Substitutions in a minibinder against small nuclear ribonucleoprotein E

The target was small nuclear ribonucleoprotein E, a eukaryotic Sm protein of the spliceosome. Its site combined a helix bearing Ile17, Asn18, Phe21, Arg22, Leu24 and Gln25 with strand residues Val47 to Asp50, Met53 and Val56, and loop residues including Arg27, Glu51 and Tyr52.

Every structure and binding outcome described here was computed, not measured. The 63-residue starting minibinder faced the site mainly with its second and third helices. Each trial altered the template, meaning the best design so far.

Target: MAYKGPAKVQKVMVQPINLIFRYLQNRSRVQVWIYENITTRIEGHIVGFDEYMNLVLDDAEEFNIKTKNRKELGRIMMKGDNITLIQSLDSTNSSG

Starting design: MSEKEKILEYYAKKLREIAKEKGKSEERAERLISLMEQFLENSEDDVSTIHSAFSRFIDFLSQ

Co-folded model of the target and the binder:
């Protein structure tokens, strides 16, 4: 774990590995923010990830925060380099 | 050997076996093991939670 919060963040936040493992363990539904895209977010359940923080999401949806439109994507892989932020949508769960 | 070290050894062995079966490099396997080690260093979770997390991590990689 090389980072401890935003002190070294430039344009892309480093996601703590403990949080990702917790989302995987809990099958939490998450919202993923995309680098340089302030309108479109991806939602889904994390089912796997690798050493480059590439994520595989199941039951994924594209969500447009302006129009509120949703589009089903199924199972997708997101490149870690394109991920700005991951947040749990299960607000009743302990945040990890 | 501590509980965390035993758990890590168990899943690291499984991960190395999966990597070999899938033709992945040993270097990739060690990087993936390092992720599990990082989780353990900062985890206050009980043993069953750690097993659940690592089992899911490895199950996906085995597909």
């Amino acid at each position: 774990m090389a980072y401890k919060g935003p002190a070294k963040v430039q344009k892309v936040m480093v996601q703590p590995i403990n949080l990702i493992f917790r989302y995987l363990q809990n099958r939490s539904r998450v919202q993923v923010w995309i680098y340089e895209n302030i309108t479109t977010r991806i939602e889904g359940h994390i089912v796997g990830f690798d050493e480059y923080m590439n994520l595989v999401l199941d039951d994924a949806e594209e969500f447009n925060i302006k129009t509120k439109n949703r589009k089903e994507l199924g199972r997708i892989m997101m490149k870690g380099d394109n991920i700005t932020l991951i947040q749990s949508l299960d607000s009743t769960n302990s945040s990890g | 050997m501590s509980e965390k070290e035993k758990i890590l050894e168990y899943y690291a062995k499984k991960l190395r076996e999966i990597a070999k079966e899938k033709g992945k490099s040993e270097e990739r396997a060690e990087r993936l093991i390092s992720l599990m080690e990082q989780f353990l260093e900062n985890s206050e979770d009980d043993v069953s939670t750690i097993h659940s997390a690592f089992s899911r991590f490895i199950d996906f990689l085995s597909q």

Trial 1 made L32Q in the binder's second helix, where Leu32 lay against the target's Asp50 and Glu51. The variant was predicted to hold on about as tightly as the template, which was retained. Gln32 left Asp50 but hydrogen-bonded to Glu51, so a polar contact may have offset the lost packing.

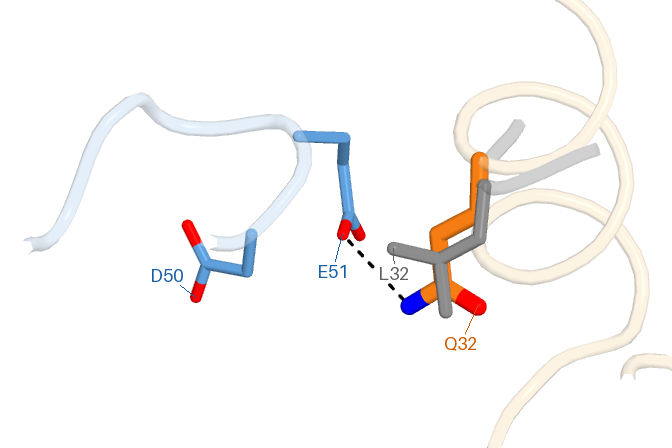
L32Q beside the target's Asp50 and Glu51, with the old side chain gray, the new one orange and target residues blue. Each close-up shows one of several predicted models, with close polar atoms joined by dashes; the discussion ignores those that don't recur across predictions.

Trial 2 made L35S, one turn along, replacing a leucine that touched the target's Ile17 and Glu51. The takeaway was that predicted binding deteriorated sharply, and no reliable complex emerged. Serine is small and polar, and probably left the greasy surface of Ile17 uncovered.

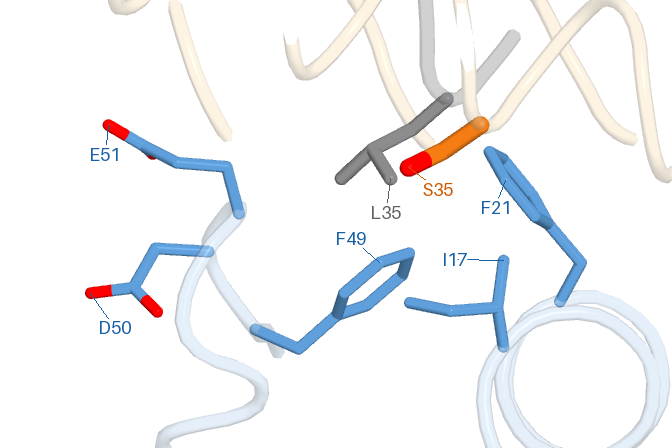
L35S with the target's Ile17, Phe21, Phe49, Asp50 and Glu51.

Trial 3 paired D45N with F57Y. The binder's loop residue Asp45 formed a salt bridge with the target's Arg22, while Phe57, in the third helix, met the target's Phe21, Leu24 and Phe49. In the prediction, the pair seemed to hurt binding badly, leaving the binder's placement uncertain. Either removing the charge or pushing a hydroxyl into a hydrophobic patch could have been responsible.

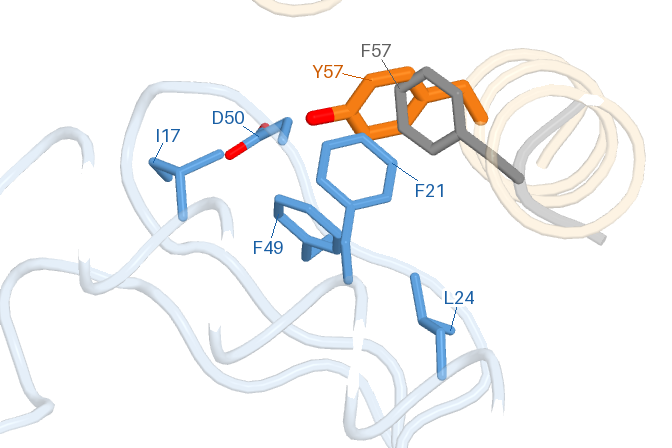
F57Y with the target's Ile17, Phe21, Leu24, Phe49 and Asp50.

Trial 4 combined L35K and D45V, changing the binder residues that touched the target's Ile17 and Glu51 and paired with its Arg22, respectively. The variant was predicted to hold on far more loosely than the template, with no dependable arrangement. Lysine brought charge to a largely nonpolar spot and valine could not form the salt bridge, but their effects were inseparable.

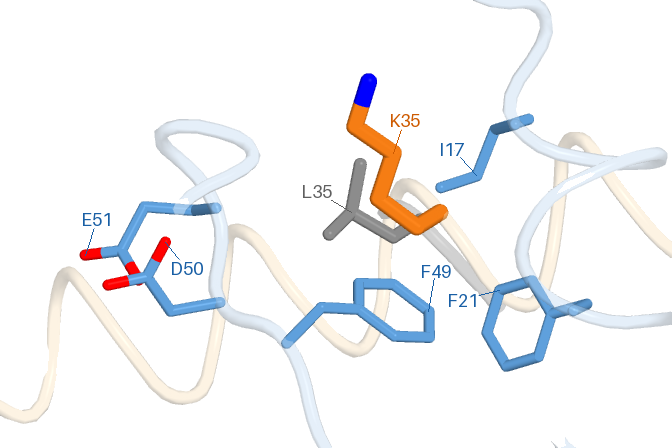
L35K laid onto the template's pose, near the target's Ile17, Phe21, Phe49, Asp50 and Glu51.

Trial 5 made N42H and R56Y. The binder's Asn42 only grazed the target's Asn18, while Arg56 lay against the target's Leu24 and Arg27, close to the latter's like charge. Predicted binding deteriorated steeply, and the complex could not be modelled with confidence. Any relief of repulsion was apparently outweighed, perhaps because one of the new rings fitted poorly.

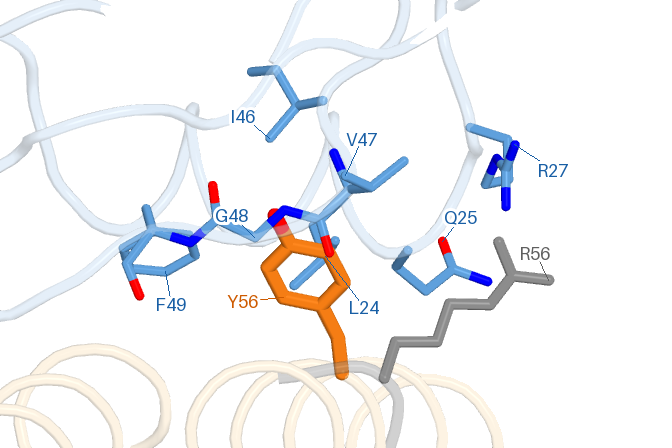
R56Y laid onto the template's pose, near the target's Leu24, Gln25, Arg27 and Ile46 to Phe49.

Trial 6 made Q38F in the second helix, where the binder's Gln38 brushed the target's Ile17 and Asn18. This seemed very harmful to predicted binding, and no trustworthy pose remained. The old contacts were too slight to explain that, although a bulky ring may have crowded the edge of the interface.

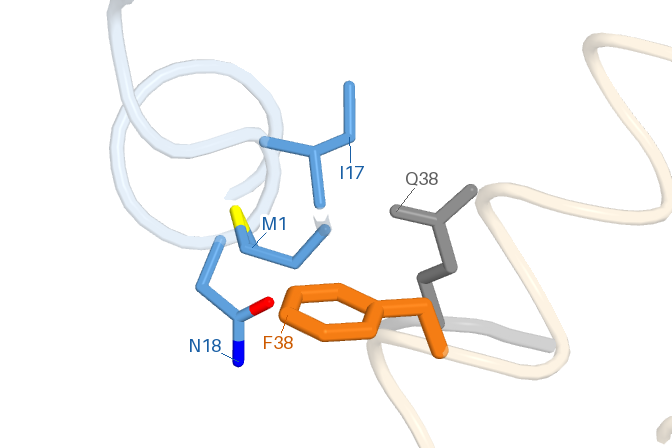
Q38F laid onto the template's pose, near the target's Met1, Ile17 and Asn18.

Trial 7 made L35M, replacing the binder leucine next to the target's Ile17 and Glu51. The modelled hold was about as tight as the template's, so the substitution was not adopted. Met35 kept those neighbors and also reached the target's Phe49 and Asp50. A flexible hydrophobic chain of similar size apparently did leucine's job, though the added contacts brought no clear benefit.

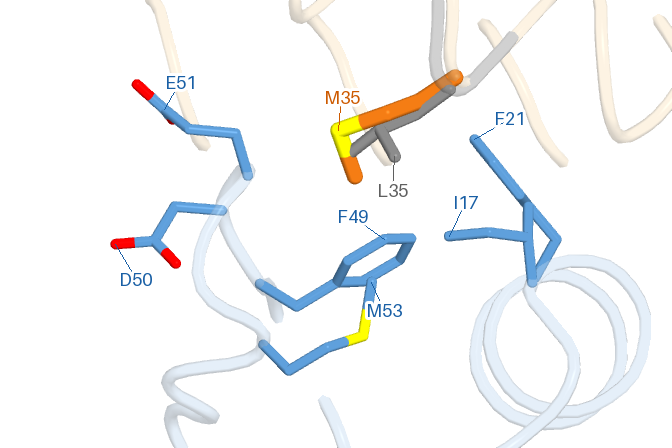
L35M with the target's Ile17, Phe21, Phe49, Asp50, Glu51 and Met53.

Trial 8 paired R28E with D46E. The binder's Arg28, in the second helix, formed a salt bridge with the target's Glu51, while loop residue Asp46 had no lasting target contact. Predicted binding improved, and this variant became the template. Glu28 sat near the like charge of Glu51 but hydrogen-bonded to the target's Tyr52, and the binder's Lys24 took over the salt bridge. The binder's Phe60 gained contact with the target's Phe49, Leu35 lost contact with Glu51, and Glu46 stayed clear of the target. The rearranged polar contacts offered a plausible explanation, but neither substitution was tested alone.

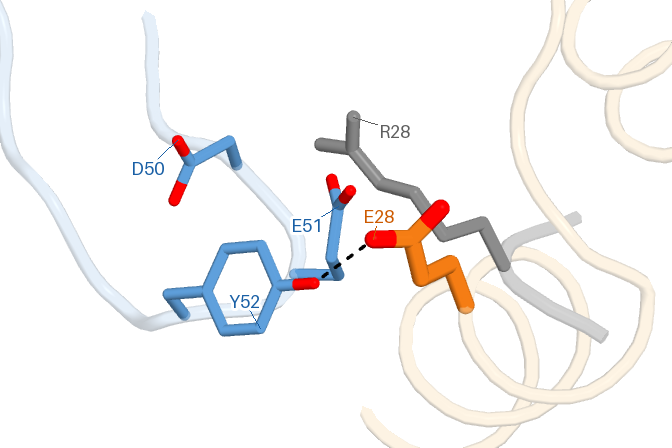
R28E with the target's Asp50, Glu51 and Tyr52.

Trial 9 combined N42Q and F54V. The binder's Asn42 made only glancing contact with the target's Asn18, and Phe54, in the third helix, rested on the target's Phe21. Together they seemed to hurt predicted binding severely, with no convincing placement found. Valine might have been too small to support the helix, or the longer glutamine might have intruded near Asn18.

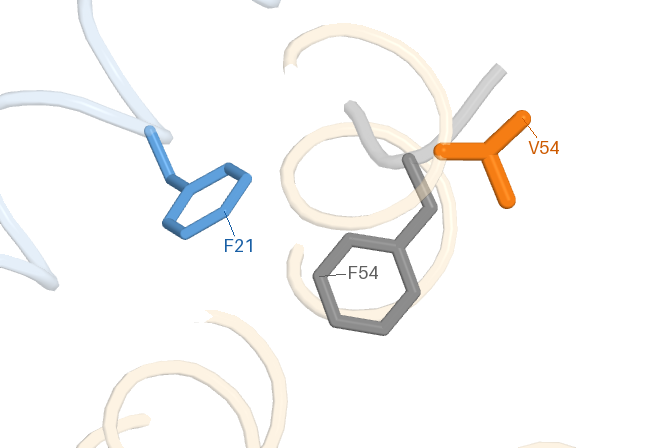
F54V laid onto the template's pose, beside the target's Phe21.

Trial 10 made L61Q near the binder's C-terminus, where Leu61 skimmed the target's Phe49 and Asp50. The variant was expected to hold on about as tightly as the template and was not carried forward. Gln61 hydrogen-bonded to the backbone of Phe49. The binder's Leu35 gained the target's Phe21, while Phe60 lost the target's Val47, suggesting an even trade.

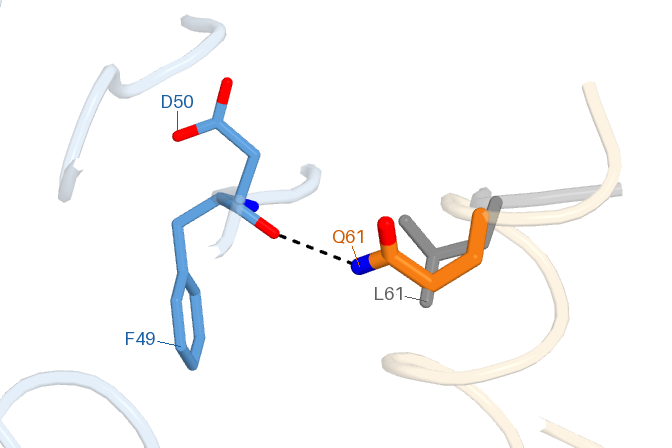
L61Q with the target's Phe49 and Asp50.

Trial 11 made K24H and F60M. The binder's loop residue Lys24 paired with the target's Glu51, and Phe60, in the third helix, covered the target's Val47, Gly48, Phe49 and Val56. Computed binding deteriorated greatly, and the pose became uncertain. Mostly neutral histidine would be a poor salt-bridge partner, and methionine lacks a flat ring to lay across the strands; either could have mattered.

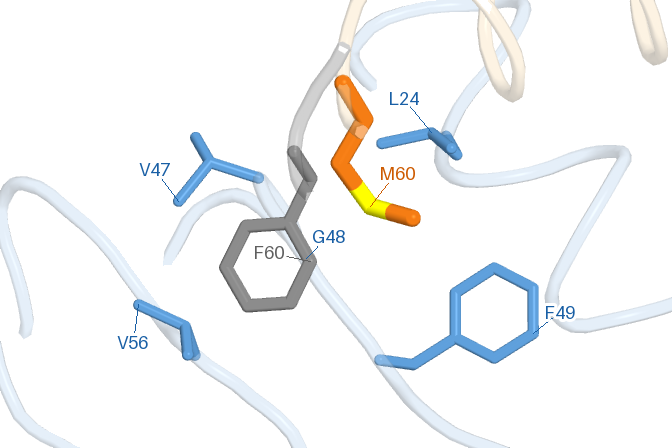
F60M with the target's Leu24, Val47, Gly48, Phe49 and Val56.

Trial 12 made F39L in the second helix. The binder's Phe39 lay against the target's Asn18 and Phe21, with a hydrogen bond involving backbone to Asn18. The substitution seemed to damage predicted binding heavily, leaving no credible complex. Since leucine is also hydrophobic, the ring's size or shape was probably what counted.

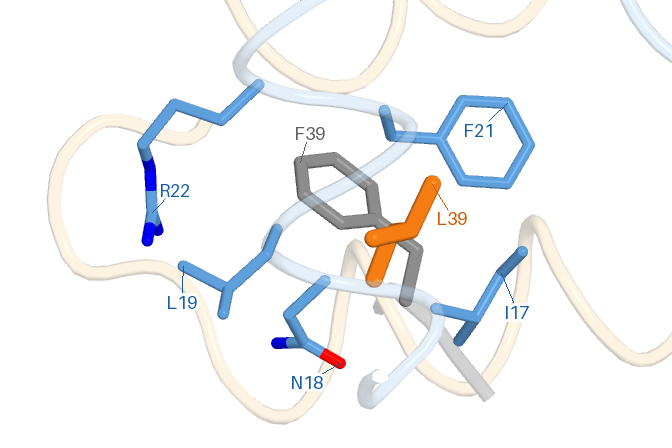
F39L laid onto the template's pose, near the target's Ile17, Asn18, Leu19, Phe21 and Arg22.

Trial 13 combined L35I and F39S. In this template, the binder's Leu35 touched the target's Ile17 and Met53, and Phe39 met Asn18 and Phe21. The predicted hold was far looser than the template's, and the binder could not be placed reliably. Losing the ring might have sufficed, as trial 12 suggested, so isoleucine's share was unknown.

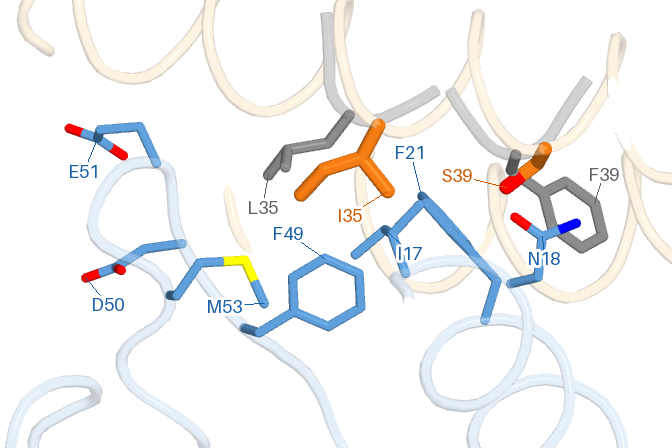
L35I and F39S laid onto the template's pose, near the target's Ile17, Asn18, Phe21, Phe49 to Glu51 and Met53.

Trial 14 made F57A, removing the binder ring that sat among the target's Phe21, Leu24 and Phe49. Predicted binding deteriorated drastically, with no dependable pose. Alanine's methyl group probably left a hollow in the hydrophobic middle of the interface.

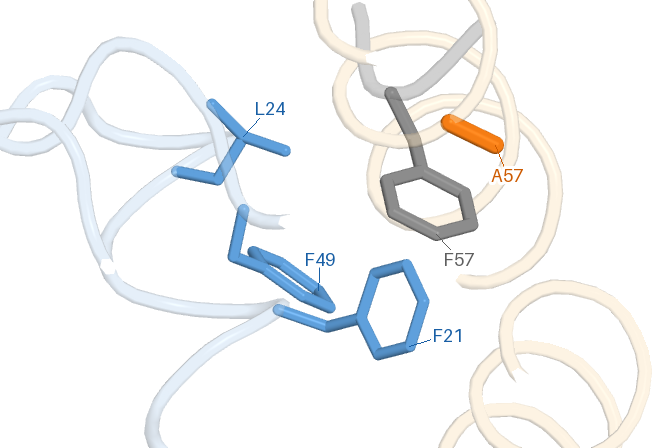
F57A laid onto the template's pose, near the target's Phe21, Leu24 and Phe49.

Trial 15 made F54I, replacing another binder ring that touched the target's Phe21. This seemed to help predicted binding, and the variant became the template. Ile54 made no persistent target contact, but the binder's Ser52 gained a hydrogen bond to the target's Gln25, and Leu35 regained Glu51. The benefit was probably indirect, through a small resettling of the helices. The ring was thus dispensable, which pointed to valine's smaller size or to N42Q as the problem in trial 9.

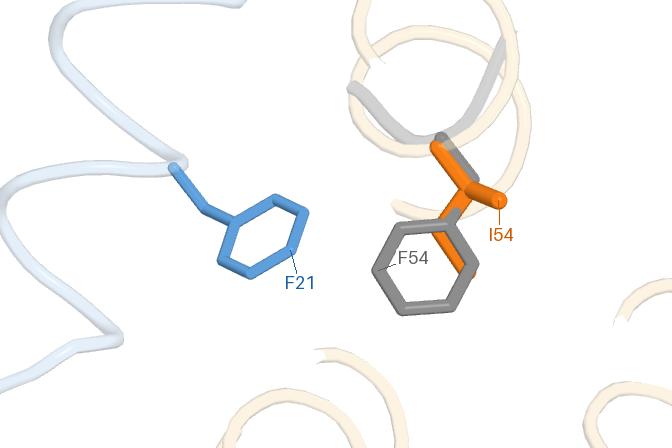
F54I beside the target's Phe21.

Trial 16 paired L32M with L35I. The binder's Leu32 touched the target's Asp50 and Glu51, while Leu35 now met Ile17, Phe49, Glu51 and Met53. The variant was predicted to hold on much more loosely than the template. Met32 kept only Glu51, whereas Ile35 kept its neighbors and added the target's Phe21. Elsewhere, the binder's Gln38 and Leu61 reached the target's Ile17 and Asp50, respectively, and Thr49 left Gln25. These shifts did not explain so large a loss. Isoleucine's branching near the backbone may have strained the helix, but L32M could not be excluded.

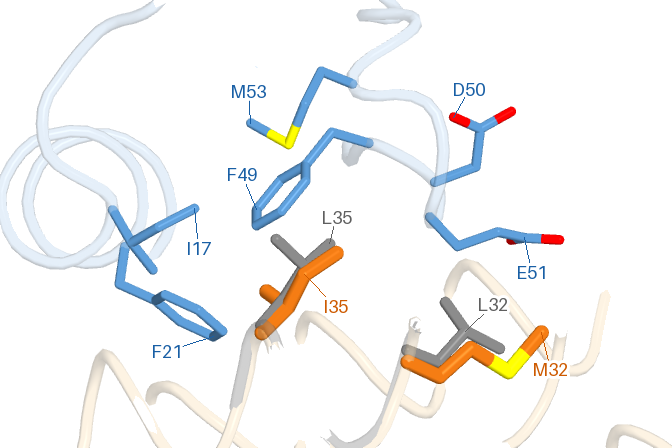
L35I and L32M with the target's Ile17, Phe21, Phe49, Asp50, Glu51 and Met53.

Trial 17 made L32R at the binder leucine beside the target's Asp50 and Glu51. The takeaway was a large deterioration in predicted binding. Arg32 formed a salt bridge with Glu51 but left Asp50, which the binder's Leu61 now touched. The binder's Lys24 lost its packing against Glu51, and Glu28 lost its packing against Glu51 and Tyr52. Glutamine had been tolerated here in an earlier template, so the longer, charged arginine probably displaced useful neighbors.

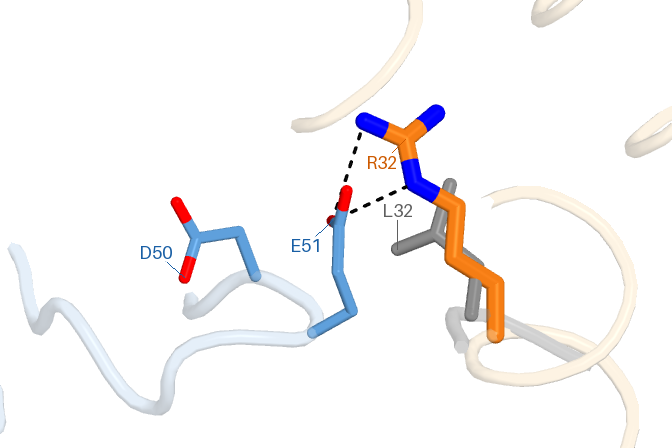
L32R with the target's Asp50 and Glu51.

Trial 18 combined F57A and F60V. The binder's Phe57 touched the target's Phe21 and Phe49, and Phe60 spanned Val47 to Phe49 and Val56. The pair seemed to hurt predicted binding greatly, and no reliable complex was obtained. Much hydrophobic coverage was presumably lost, but F57A had already been damaging alone, so valine's effect remained unresolved.

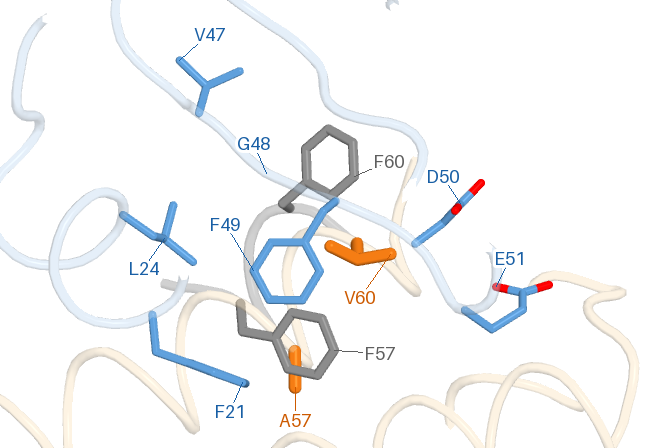
F60V and F57A laid onto the template's pose, near the target's Phe21, Leu24 and Val47 to Glu51.

The best design overall came from trial 15 and carried R28E, D46E and F54I. It was predicted to bind far better than the starting design, with a confidently modelled interface.

Final design: MSEKEKILEYYAKKLREIAKEKGKSEEEAERLISLMEQFLENSEDEVSTIHSAISRFIDFLSQ

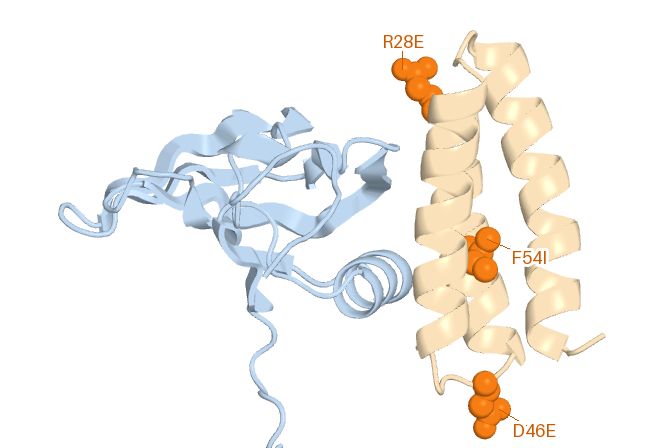
The final complex, with the target pale blue, the binder pale orange and side chains that differ from the start as orange spheres.

The predictions favored a hydrophobic center over the target's Ile17, Phe21 and Phe49. On the binder, that meant phenylalanine at 39 and 57, and leucine or methionine at 35. Phe60 covered the target's strands and appeared worth keeping, although it was only changed alongside other residues. Isoleucine was preferred to phenylalanine at binder position 54, despite lacking a steady target contact.

Around that center, the favored design made polar contacts from the binder's Lys24, Glu28, Asp45 and Ser52 to the target's Glu51, Tyr52, Arg22 and Gln25, respectively, though none was tested in isolation. Glutamine was tolerated at binder positions 32 and 61. The predictions argued against smaller side chains at 39 or 57, serine at 35, phenylalanine at 38 and arginine at 32, and more tentatively against isoleucine or lysine at 35 and loss of the charge at 45. They favored preserving the existing fit over adding a salt bridge or hydrogen bond for its own sake.